Mutating a minibinder against a bacterial GNAT family acetyltransferase

Target sequence: METVIRPFRPTDTEAVVALWESCGLVRPWNDPRRDIARKATVQPELFLVATDREAVVAAGMAGFDGHRGWVNYLAVSPDRQGGGLGRRLMAEFERLLTDLGCPKVNLQVRAGNEQVIAFYEALGYADDRTVSLGKRLISDDGADAPDDAPSDARSDARTGPGTAAAS

Starting 76-residue binder: MKEKIKRVEEQVKNLYLQFEESKSMVKRALDMYLKEGTEGSLEILKFVIEMAKKSRDRLERKIKRLKKLKKELAKQ

All structures and binding changes here are computed predictions, not measurements.

1. Problem: Is M25Y, in the binder's first helix, likely to strengthen binding? Solution: No, it probably weakens it. Tyrosine keeps methionine's packing against target A37 and R38 and adds a hydrogen bond to R38, but binder R28 loses contact with target V42. The rigid ring may fit poorly here. The starting design remains the baseline, the best design so far.

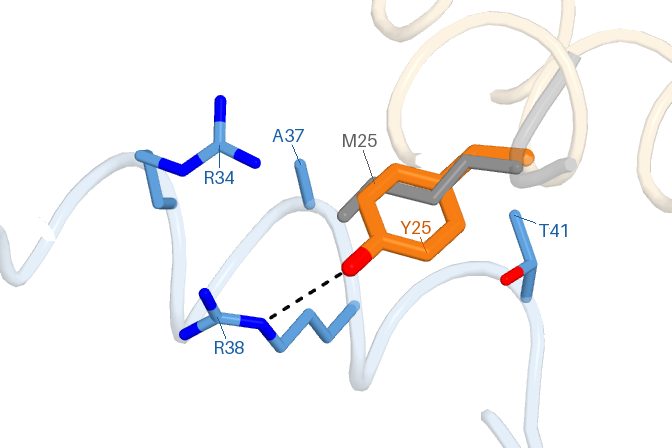
M25Y beside target R34, A37, R38 and T41, with the old side chain gray, the new one orange and target residues blue. Throughout, dashed lines are the polar contacts of just the one model drawn; the text goes by what most predictions agree on, which may be fewer bonds.

2. Problem: Relative to the baseline, is the first-helix mutant L15A a tighter or a looser binder? Solution: Neither; predicted affinity is about the same. Alanine gives up leucine's contact with target A143, while binder Q11 and S55 gain hydrogen bonds to the target. The leucine contact seems dispensable or easily offset.

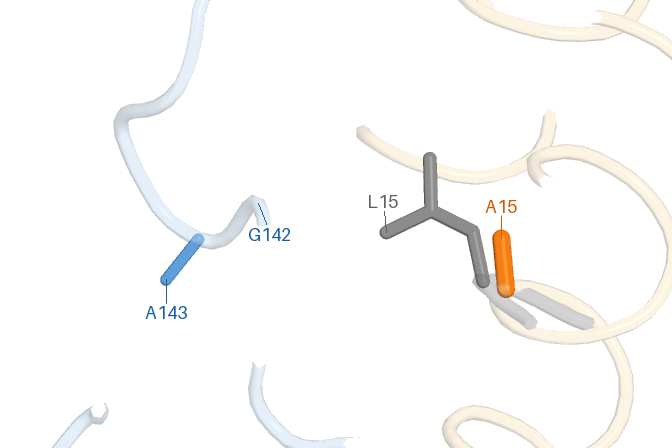
L15A with target G142 and A143.

3. Problem: Would R58K, in the second helix, hurt the binder's grip? Solution: No, predicted binding holds steady. Lysine still rests against target A143 but loses arginine's packing and salt bridge with target D144, suggesting that this charge pair adds little.

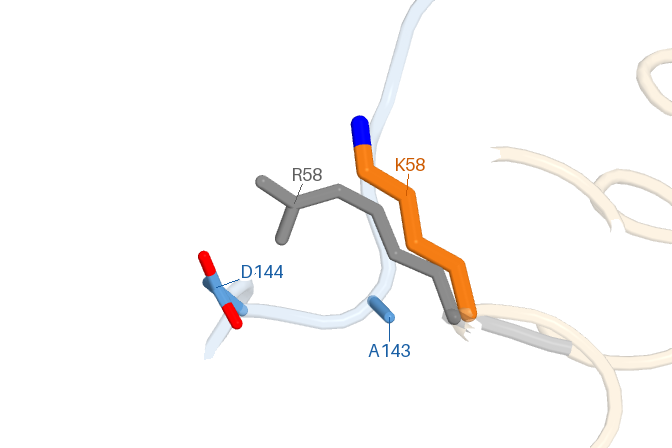
R58K with target A143 and D144.

4. Problem: Could K62I, in the second helix, give the binder a tighter hold? Solution: No, the modelled hold stays similar. Lysine only grazes target A145, P146 and D147. The nonpolar isoleucine settles against target A143, but binder R58 loses its contact there, so the changes may cancel.

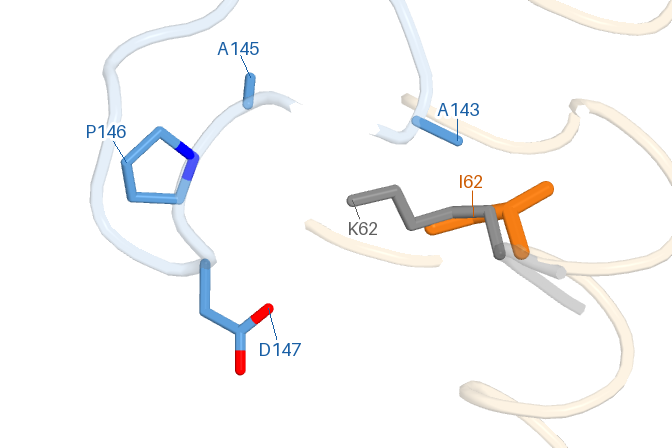
K62I with target A143, A145, P146 and D147.

5. Problem: Is the interaction likely to be reinforced by R7E, early in the first helix? Solution: No, it is likely left as is. Arginine merely brushes target A149, and glutamate makes no lasting contact. The charge reversal is probably too peripheral to matter.

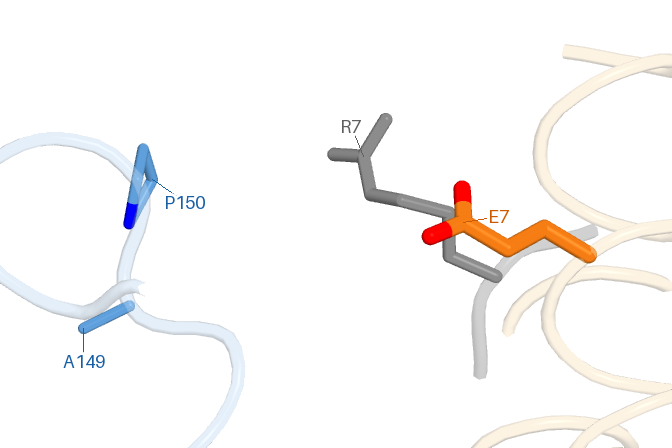
R7E with target A149 and P150.

6. Problem: Is E21Q, midway along the first helix, likely to strengthen binding? Solution: No, it probably weakens it. Glutamate forms salt bridges with target R34 and R38. Glutamine hydrogen-bonds to both and keeps the packing on target R38 and I138, but is uncharged. With the shape nearly unchanged, the lost negative charge is the likely cause. E21 stays.

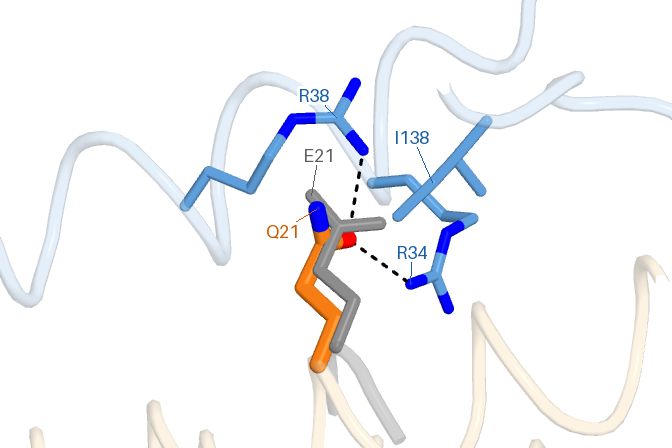
E21Q with target R34, R38 and I138.

7. Problem: Does L15M make a tighter or a looser binder than the baseline? Solution: Neither; computed affinity roughly matches. Methionine lies against target A143 just as leucine does. Together with L15A, this suggests a tolerant position.

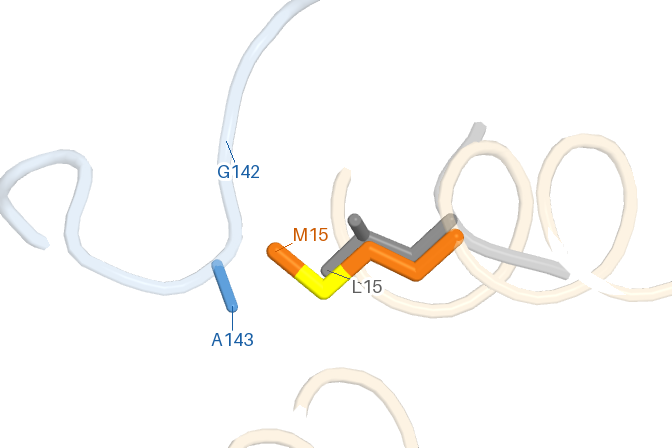
L15M with target G142 and A143.

8. Problem: Would A29S, in the first helix, hurt the binder's grip? Solution: No, binding should hold steady in the model. Alanine and serine are both small and scarcely reach target T41. Binder M25 and V48 gain contact with that threonine, without evident benefit.

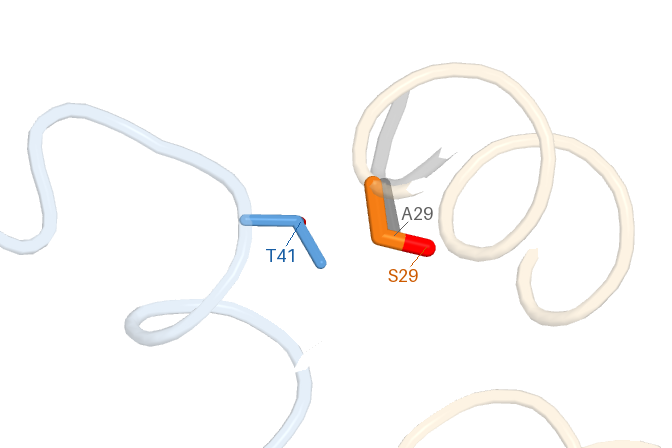
A29S with target T41.

9. Problem: Could M25D give the binder a tighter hold? Solution: No, the predicted hold stays similar. The shorter aspartate only skims target A37 and R38, where methionine packs, and forms no salt bridge. Set beside M25Y, this suggests that position 25 tolerates lost packing better than added bulk.

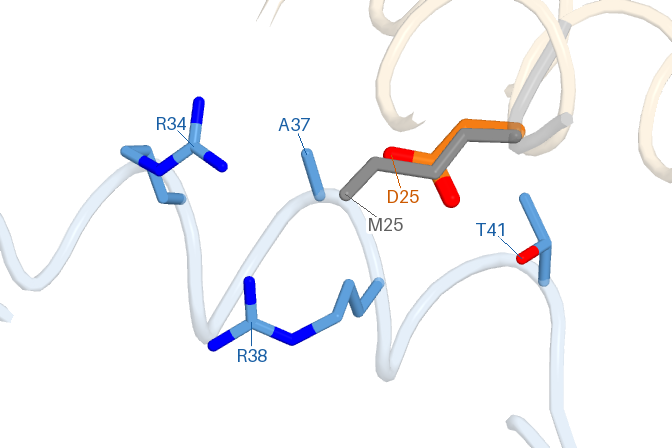
M25D with target R34, A37, R38 and T41.

10. Problem: Is the interaction likely to be reinforced by N14Q, in the first helix? Solution: No, it is likely unchanged. Both amides sit against target S139 and hydrogen-bond to its backbone, so the longer side chain appears to do the same job.

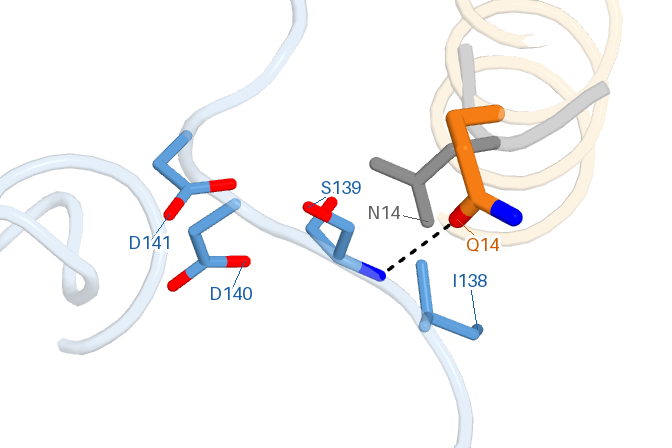
N14Q with target I138, S139, D140 and D141.

11. Problem: Is A29R likely to strengthen binding? Solution: No, it probably weakens it. Arginine reaches further than alanine, packing on target T41 and hydrogen-bonding to the backbone of target A40. However, binder R28, M32 and I44 lose contacts with target V42, T41 and A40, respectively. Since serine is tolerated, the long, charged side chain may be crowding its neighbours. A29 stays.

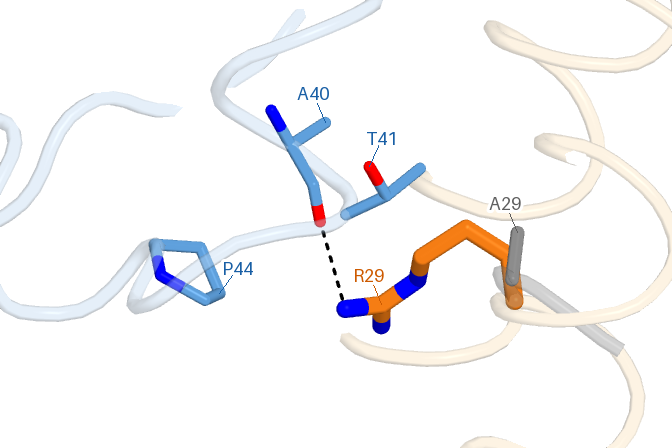
A29R with target A40, T41 and P44.

12. Problem: Relative to the baseline, is the second-helix mutant R65K a tighter or a looser binder? Solution: Neither; predicted affinity is much the same. Arginine hardly meets target D147, whereas lysine forms a salt bridge with it. A charge pair on this possibly mobile loop seems to be worth little.

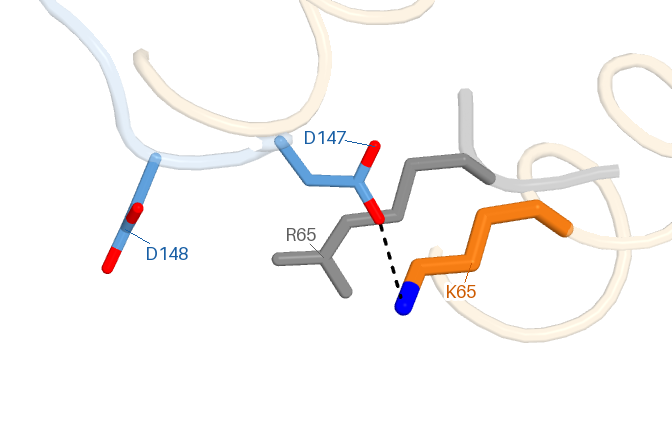
R65K with target D147 and D148.

13. Problem: Would R28I, in the first helix, hurt the binder's grip? Solution: No, binding is expected to hold steady. Isoleucine still packs on target T41 but loses arginine's hydrogen bond to it and the contact with target V42. Binder M25 now also meets T41, so nonpolar packing may compensate.

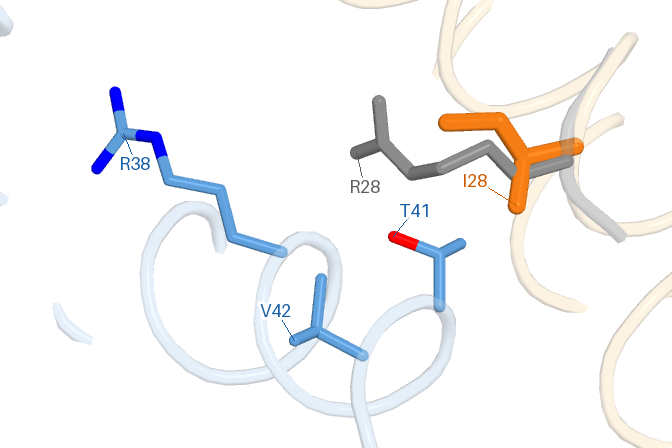
R28I with target R38, T41 and V42.

14. Problem: Could M51F, in the second helix, give the binder a tighter hold? Solution: Yes, a tighter hold is predicted. Methionine packs on target R33 and A37, and phenylalanine on R34 and A37. Binder V48 gains contact with target T41, while binder S22 loses its hydrogen bond to R34. The flat ring plausibly suits the surface formed by the arginine and alanine. This mutant becomes the baseline.

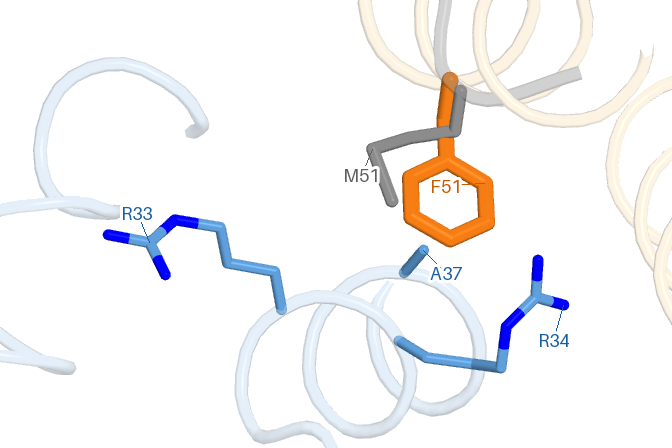
M51F with target R33, R34 and A37.

15. Problem: Is the interaction likely to be reinforced by S55D, one helical turn beyond F51? Solution: Yes, it is likely reinforced. Serine makes only glancing contact with target R34, but aspartate forms a salt bridge with it. That pairing apparently outweighs the contacts that binder R7, V8 and Q11 lose with target P146 to D148. S55D joins M51F in the baseline.

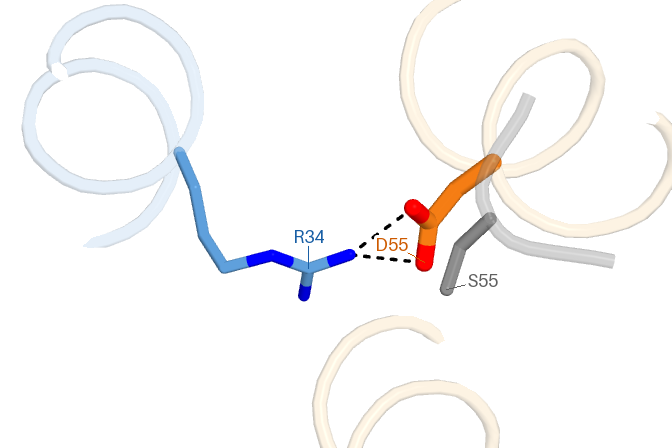
S55D with target R34.

16. Problem: Is E21R likely to strengthen binding? Solution: No, it is predicted to weaken it greatly. Arginine keeps the contact with target I138 but loses the salt bridges to target R34 and R38, and probably repels both. Binder N14 also lets go of target S139. As with E21Q, the site seems to need a negative charge, and E21 stays.

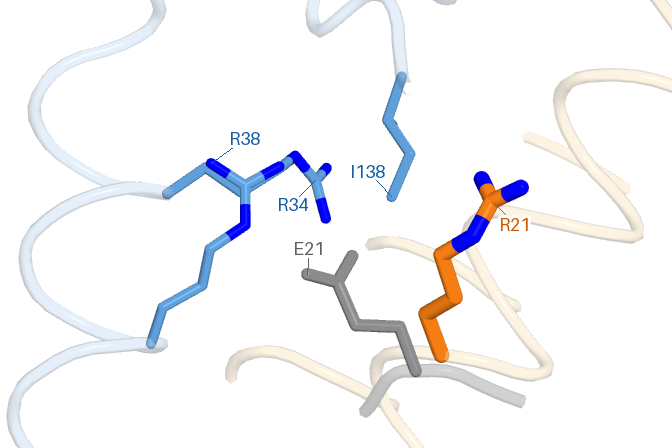
E21R with target R34, R38 and I138.

17. Problem: Relative to the baseline, is the first-helix mutant K4M a tighter or a looser binder? Solution: Neither; modelled affinity is about equal. Neither lysine nor methionine makes steady contact with the target, which likely explains the indifference.

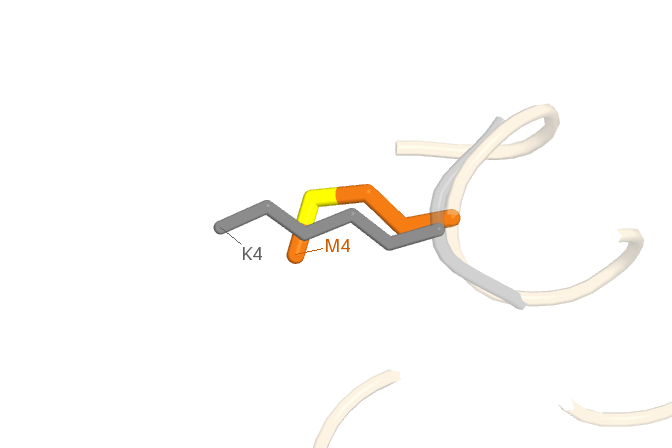
K4M, with the old binder laid onto the new pose and no target residue close enough to draw.

The best design carries only M51F and S55D. It is predicted to bind far better than the starting design, with a confidently modelled interface.

Final binder: MKEKIKRVEEQVKNLYLQFEESKSMVKRALDMYLKEGTEGSLEILKFVIEFAKKDRDRLERKIKRLKKLKKELAKQ

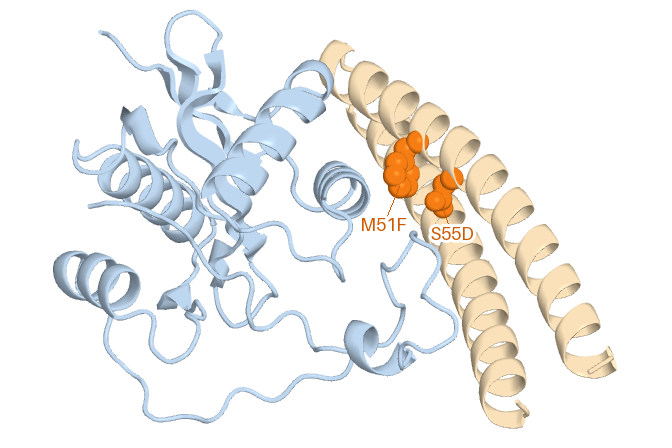
The final complex, with the target pale blue, the binder pale orange and the side chains changed by M51F and S55D as orange spheres.

The predictions favor a binder centred on the target helix bearing R34, A37 and R38. They call for acidic side chains at binder position 21, pairing with both arginines, and at 55, pairing with R34. An aromatic ring at 51, lying against R34 and A37, is preferred over methionine.

Around this centre, nonpolar binder residues M32, I44, F47 and V48 cover target P10, I36, A40, T41 and P44. Binder L17 rests on target I138, and the amides of binder N14 and Q18 hydrogen-bond to the backbone of target S139. Of these binder positions only 14 is tested, and it accepts either amide.

The predictions argue against removing or, above all, reversing the charge at binder position 21, and against bulky replacements such as tyrosine at 25 or arginine at 29, even when they add a hydrogen bond. Changes facing the target loop from A143 onward make little computed difference, even when a salt bridge is gained or lost.